A phenylalanine on one strand of the GH32 C-terminal domain-containing protein from Segatella bryantii, ringed by three side chains of the starting binder, was the landmark of this site. The binder was a 67-residue minibinder with three helices. All structures here were computed, and the effect of each substitution was inferred from a prediction, with nothing measured.

Target sequence: MARDLGTFNYKGETYLRGNSTITLTNGKGEQVVIAYDNKKEELSMDRTKSGITDFSAEFPVVTKSPTYGKIKTLQIFIDKSSIEIFDAEGKMGMTNIVFPTEAYNKVVVKGGKAKIYPLK

Starting binder: SRKRKLAAILRRLPALSATDFDREGGKSIAEYRREWLEILKELAKYVPPRVKEKLKEEIEAMEKYDQ

Co-folded model of the target and the binder:
């Protein structure tokens, strides 16, 4: 499923059906990939191609977090320079900074469904 | 060095999960966000100017959201 984000300050409610990916992109080919591995119970965020990444070797990496059990729903908050993820059951949170040169304006979900809407 | 401090802070970024936020002994969402915000403020001291400006805007937005 693909959705246009437009600009700035979005919330996504993503319903996961097992293994899932959520990909945020813009028109410059910059992207963030969020992946849920249902068997490993692990969430990852790949910011290696997210935008401005070259100011430290420690920045263009994939970050990972356990989910402390299986999850079916994520809340994803997208701002100019941050992506914040919480499961709907209050088990975990995962936050990363990103520095895209243009706002991410498209979301593609595999293995689930997303509902995207602006915050304020 | 600035470069070494930047790398160290980036390794500490809370890309990790929190415990069950609602359970006794778990970190609250408010505590999680305060820790995140403090790390962003430290990071802002060491990033290049172009990234610093974007990060300061993000910090300001997060302070407003956390109300």
């Amino acid at each position: 499923m693909a959705r246009d984000l437009g600009t700035f300050n979005y919330k996504g409610e993503t319903y996961l059906r097992g293994n899932s990916t959520i990909t945020l992109t813009n028109g410059k080919g910059e992207q963030v990939v969020i992946a849920y591995d249902n068997k490993k119970e692990e969430l990852s965020m790949d910011r290696t191609k997210s935008g401005i990444t070259d100011f430290s070797a420690e920045f263009p990496v994939v970050t990972k977090s356990p989910t402390y059990g299986k999850i079916k729903t994520l809340q994803i908050f997208i701002d100019k320079s941050s992506i914040e993820i919480f499961d709907a059951e209050g088990k975990m949170g995962m936050t990363n900074i990103v520095f895209p040169t243009e706002a991410y304006n498209k979301v593609v979900v595999k293995g689930g469904k997303a509902k995207i809407y602006p915050l304020k | 060095s600035r470069k070494r401090k930047l790398a160290a802070i980036l390794r500490r970024l809370p890309a990790l999960s929190a415990t069950d936020f609602d359970r006794e002994g778990g970190k609250s969402i408010a505590e999680y966000r305060r820790e995140w915000l403090e790390i962003l403020k430290e990071l802002a001291k060491y990033v290049p100017p172009r990234v610093k400006e974007k990060l300061k805007e993000e910090i300001e937005a997060m302070e407003k959201y956390d109300q």

That phenylalanine was the target's F86, met by the binder's F21, I29 and Y32. Elsewhere, the binder's first helix lay against target F55, S56, E58 and F59, and its third helix covered target F99. Each step was made on the best design so far and compared with it.

## Step 1: positions 15 and 22

With A to H at position 15 and D to E at position 22, the variant was predicted to keep its affinity for the target. Position 15, in the binder's first helix, made no steady contact as either residue. In the loop, D22 had only grazed target G90, and E22 found no lasting partner. Neither substitution was kept.

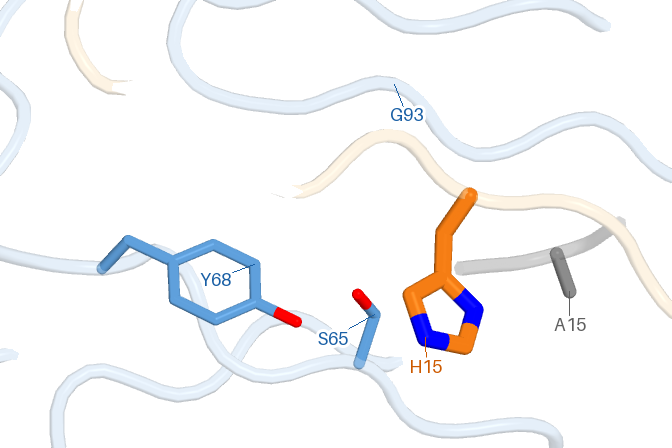
A to H at position 15 near target S65, Y68 and G93, with the old binder laid onto the new pose, the old side chain gray, the new one orange and target residues blue. Only one of the repeated predictions is pictured each time, with dashes for its possible hydrogen bonds; the text follows the consensus of the predictions, so the two can differ.

## Step 2: position 7

Changing A to F at position 7 hurt predicted binding. In the first helix, A7 had brushed target S56 and E58, whereas F7 packed against E58. A bulky ring may be a poor neighbor for that acidic loop residue, though the contacts alone did not explain the loss. Alanine stayed.

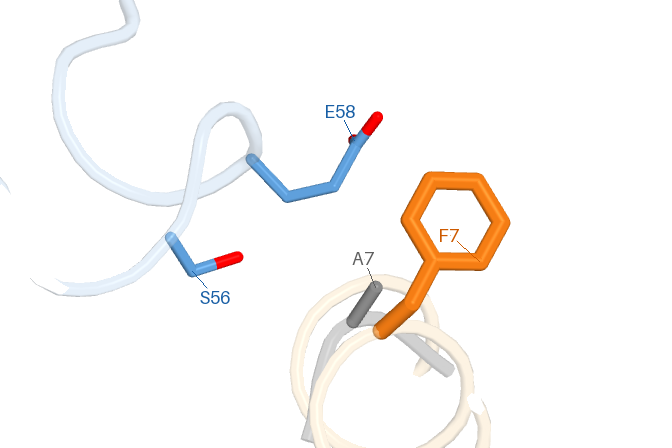
A to F at position 7, with target S56 and E58.

## Step 3: position 21

F to Y at position 21 left the binder likely on par with the best design so far in modelled binding. From its loop, F21 had rested on target F86, G90, M92 and G93, while Y21 retained only M92 and G93. An aromatic ring in this patch was apparently enough, and the added hydroxyl brought no advantage. F21 remained.

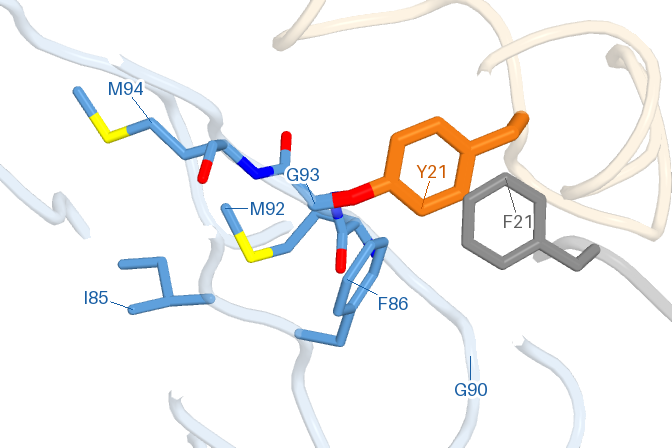
F to Y at position 21, with the old binder laid onto the new pose, among target F86, G90, M92 and G93.

## Step 4: positions 10 and 15

For the variant with L to W at position 10 and A to L at position 15, both in the first helix, predicted affinity fell sharply. L10 had sat against target E58 and F59, and A15 had no steady partner. Afterward the binder could not be placed with confidence. Crowding by tryptophan is a plausible cause, but the two substitutions were not separated, and both were discarded.

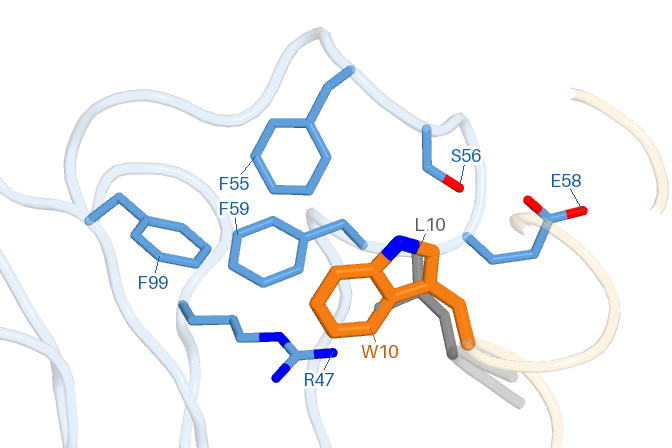
L to W at position 10, with target R47, F55, S56, E58, F59 and F99.

## Step 5: position 62

Against the best design so far, M to T at position 62 likely tied on predicted binding. This position in the third helix had no steady target contact before or after, which probably explains its tolerance. Binder L6 lost touch with target F55 at no evident cost. The starting sequence stood.

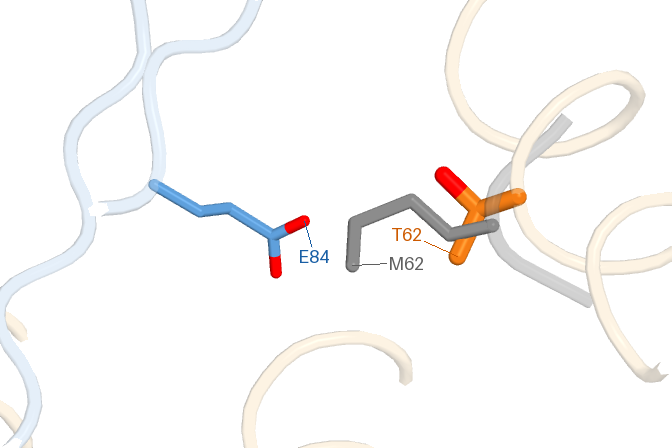
M to T at position 62, with target E84.

## Step 6: positions 14 and 36

Together, P to Q at position 14 and W to H at position 36 boosted predicted affinity. In the first helix, P14 had made no steady contact, but Q14 packed on target T63 and hydrogen-bonded to the backbone of K64. In the second helix, W36 had covered target T95, N96 and I97. The smaller H36 stayed on T95 and both touched and hydrogen-bonded to E84.

Binder A18 and T19 also gained backbone hydrogen bonds to target Y68 and G93, respectively, while L6 lost its packing on target F55 and S56. The new polar bonds may have driven the gain, but neither substitution could be credited alone. Both were carried forward.

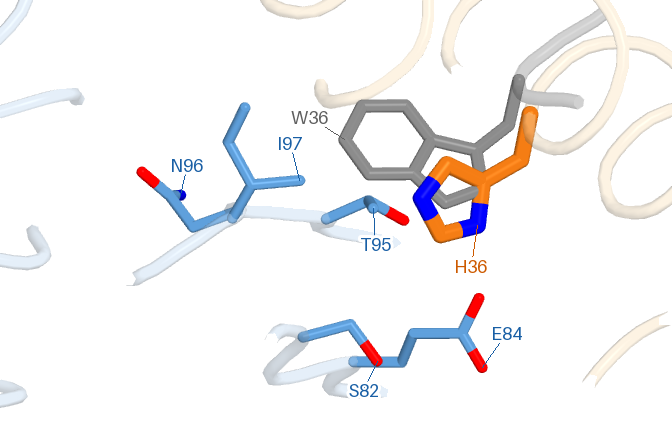
W to H at position 36, with target E84, T95, N96 and I97.

## Step 7: position 54

The variant with K to R at position 54 was expected to hold its affinity. In the third helix, K54 had packed on target I52 and F99 and hydrogen-bonded to the backbone of P100. R54 gave up I52 and added a bond to the F99 backbone. Either long, basic side chain seemed able to lie along the ring and reach a carbonyl. Lysine was retained.

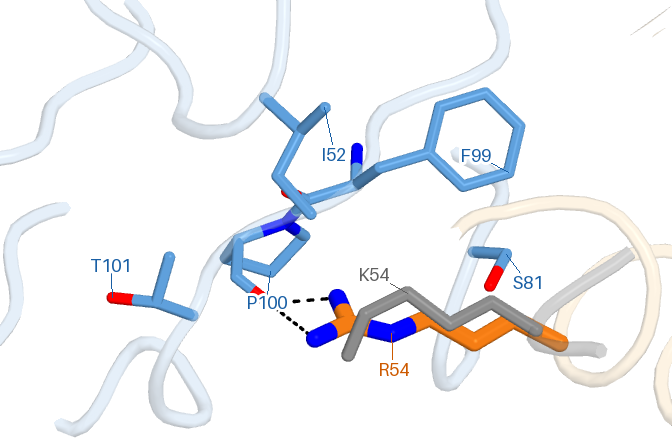
K to R at position 54, with target I52, F99 and P100.

## Step 8: position 11

The change from R to I at position 11 was neutral for modelled binding. In the first helix, R11 had formed a salt bridge with target E58, and I11 merely packed against it. Binder L6 regained target F55 and S56, while S17 lost its contacts with target S65, M94 and T95. The salt bridge appeared dispensable, though these shifts may have masked its value. R11 stayed.

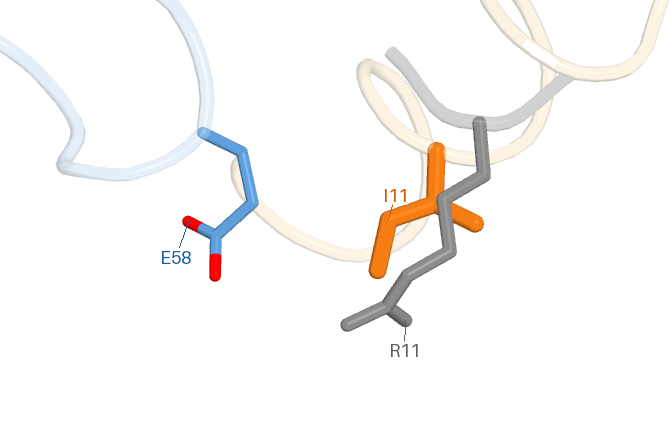
R to I at position 11, with target E58.

## Step 9: positions 20 and 58

D to P at position 20 and E to Q at position 58 gave a binder predicted to be about as tight as the best design so far. On the binder's short strand, P20 leaned on target Y68 as D20 had. In the third helix, the binder's E58 had sat close to the like charge of target D79. Q58 hydrogen-bonded to D79 instead and still bonded to S81 and S82.

However, binder T19 lost its backbone bond with target G93, so a benefit and a cost may have cancelled. The pair was not adopted.

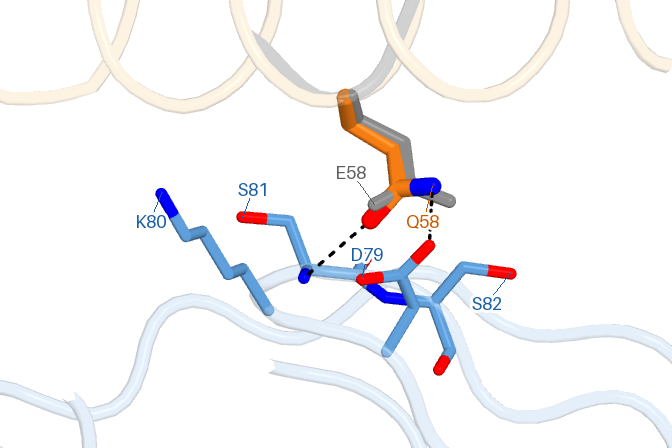
E to Q at position 58, with target D79, K80, S81 and S82.

## Step 10: position 18

With A to S at position 18, computed affinity stayed level. Both residues hydrogen-bonded from the binder's strand to target Y68 through their backbone, so the side chain probably mattered little to that bond. Alanine remained.

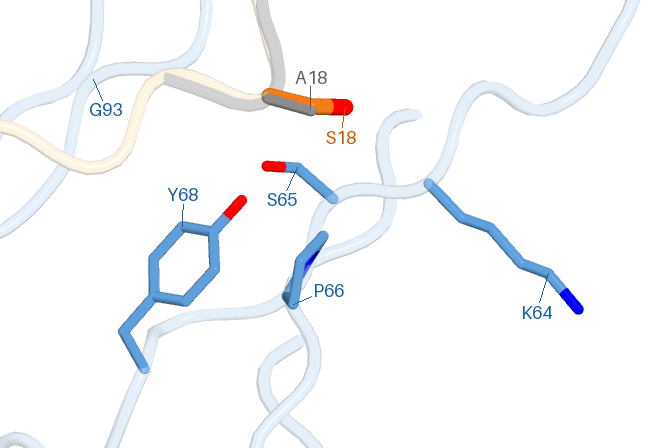
A to S at position 18, with target K64, S65, P66 and Y68.

## Step 11: position 47

V to L at position 47 likely matched the best design so far on predicted binding. Both aliphatic side chains reached from a binder loop onto target F55, and the extra carbon found no new partner. A salt bridge between binder E57 and target K80 disappeared without an apparent penalty. Valine was kept.

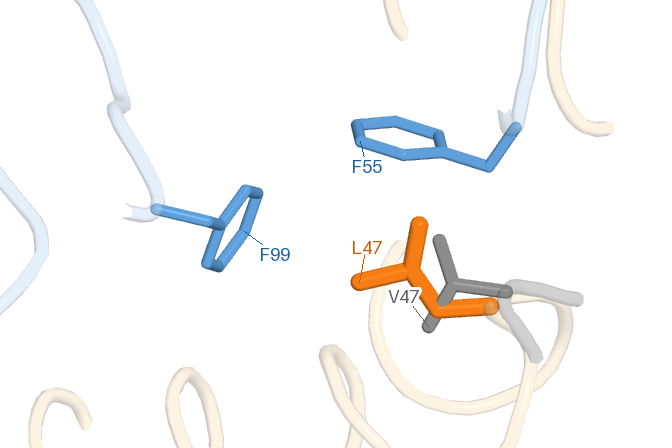
V to L at position 47, with target F55 and F99.

## Step 12: position 40

Substituting L to I at position 40 spared predicted affinity. Each isomer made only glancing contact with target I97 from the second helix, perhaps too little for the branching to matter. L40 stayed.

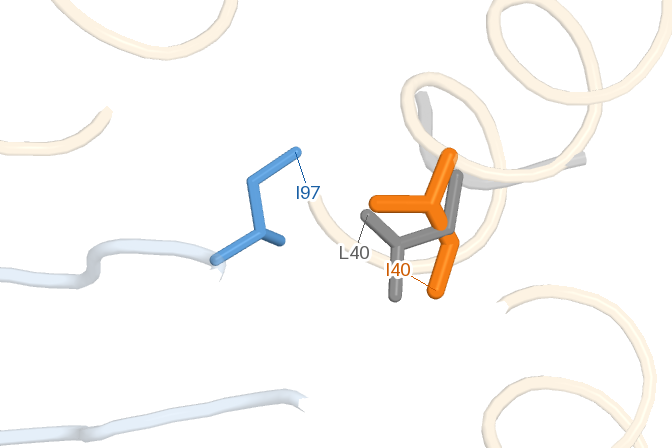
L to I at position 40, with target I97.

## Step 13: position 19

The variant with T to F at position 19 was predicted to gain affinity. On the binder's strand, T19 had offered only a backbone-to-backbone hydrogen bond with target G93. F19 preserved that bond and packed on F86, G93 and M94. Glycine's lack of a side chain probably left room for a flat ring to lie across the strand and reach F86. Binder L6 also returned to target F55 and S56, while S17 lost S65 and M94. F19 was carried forward.

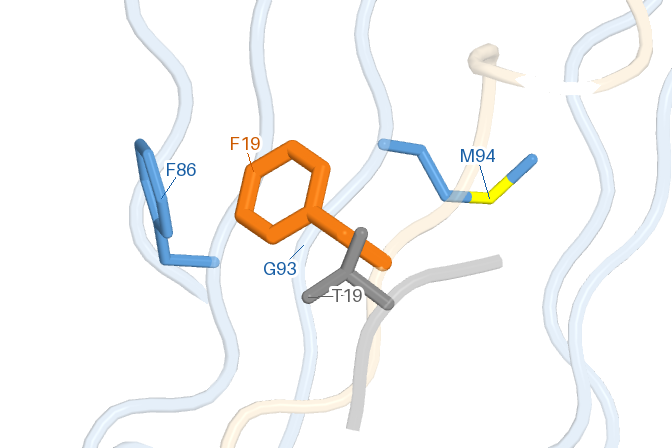
T to F at position 19, with target F86, G93 and M94.

## Step 14: position 22

Changing D to M at position 22 helped predicted binding. From its loop, D22 had scarcely reached target K91, whereas M22 packed against both K91 and Y68, and binder R23 left Y68. A flexible, nonpolar side chain probably suited the tyrosine ring and the lysine's hydrocarbon stem. Length alone seemed insufficient, since glutamate had found no partner in step 1, albeit in a different background. M22 joined the best design so far.

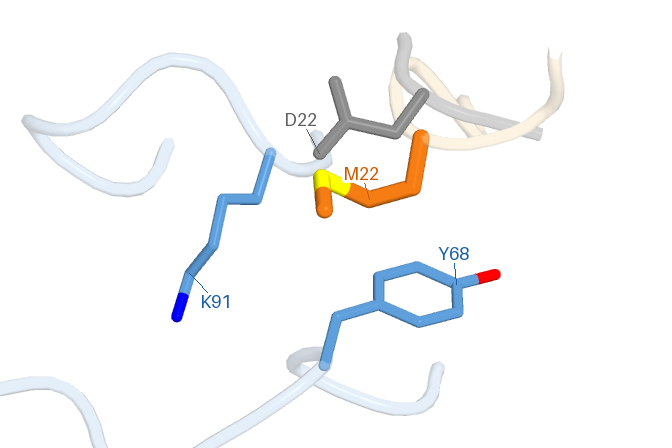
D to M at position 22, with target Y68 and K91.

## Step 15: position 17

S to A at position 17 left modelled binding likely on par with the best design so far. Both loop residues made the same backbone-to-backbone hydrogen bond with target T95, suggesting that the serine hydroxyl contributed little. Serine was retained.

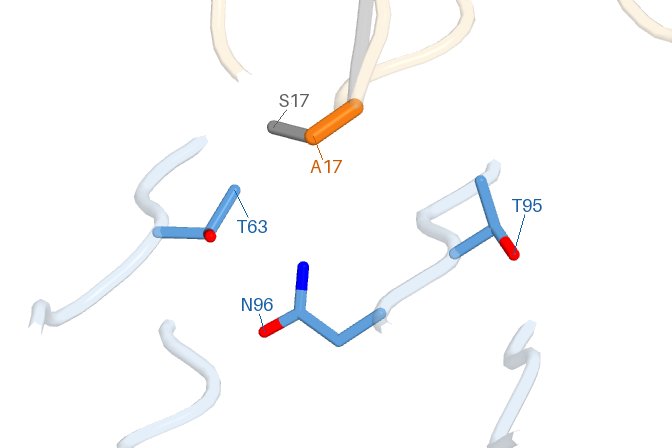
S to A at position 17, with target T63, T95 and N96.

## Step 16: position 19

For F to I at position 19, predicted affinity fell. In this background F19 had covered target F86, G93 and T95. I19 kept the backbone bond but packed on G93 alone. Like threonine, isoleucine is branched close to the backbone and did not reach F86, so being hydrophobic was apparently not enough. F19 stayed.

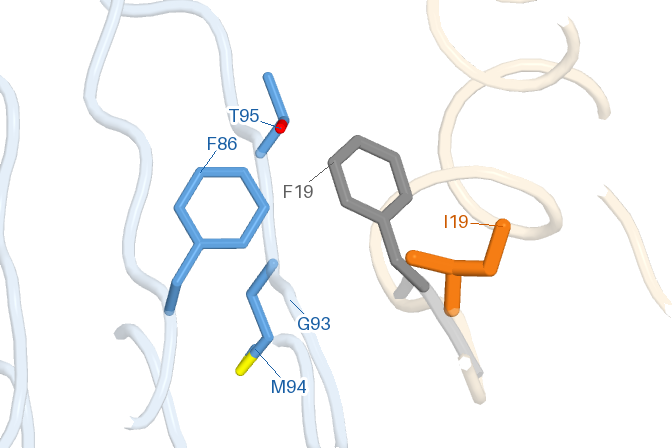
F to I at position 19, with target F86, G93, M94 and T95.

## Step 17: position 21

Against the best design so far, F to N at position 21 lost heavily on predicted binding. F21 had packed on target F86, G90, K91 and M92 and shared a backbone hydrogen bond with K91. N21 lost that bond and only grazed K91. Given that tyrosine had been tolerated earlier, the small polar amide probably lacked the broad ring surface this patch called for. The substitution was dropped.

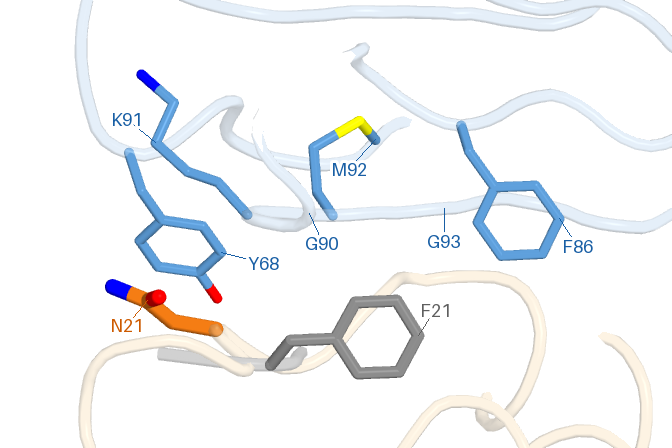
F to N at position 21, with target Y68, F86, G90, K91 and M92.

## What the target favors

The best design overall came from step 14 and carried Q14, F19, M22 and H36. Its predicted binding was far better than that of the start, and its interface was modelled with confidence.

Final binder: SRKRKLAAILRRLQALSAFDFMREGGKSIAEYRREHLEILKELAKYVPPRVKEKLKEEIEAMEKYDQ

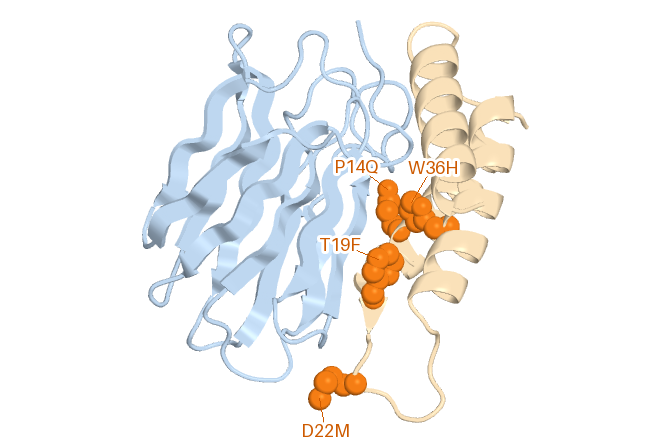
The whole final complex, with the target pale blue, the binder pale orange and the side chains that differ from the start as orange spheres.

The predictions favored, most clearly, aromatic rings at binder positions 19 and 21 over the target's F86 and G90 to G93, with methionine at 22 against target Y68 and K91. Backbone hydrogen bonds from binder positions 17, 19 and 21 to target T95, G93 and K91 accompanied this packing. The polar pair Q14 and H36 was favored as a unit, although its partners shifted: in the final model Q14 bonded to target R47 and the E58 backbone, and H36 rested on T95.

The rest of the modelled interface relied on aliphatic side chains, with binder L6, V47, V51 and L55 around target F55 and F99, and L10 on F59. Most of these were never varied alone. Conservative swaps at 17, 18, 40, 47 and 54 gained nothing, and neither did the variant that relieved the like-charge contact with target D79.

The predictions argued against isoleucine or a return to threonine at 19, a small polar residue at 21, phenylalanine at 7, and the combination of tryptophan at 10 with leucine at 15.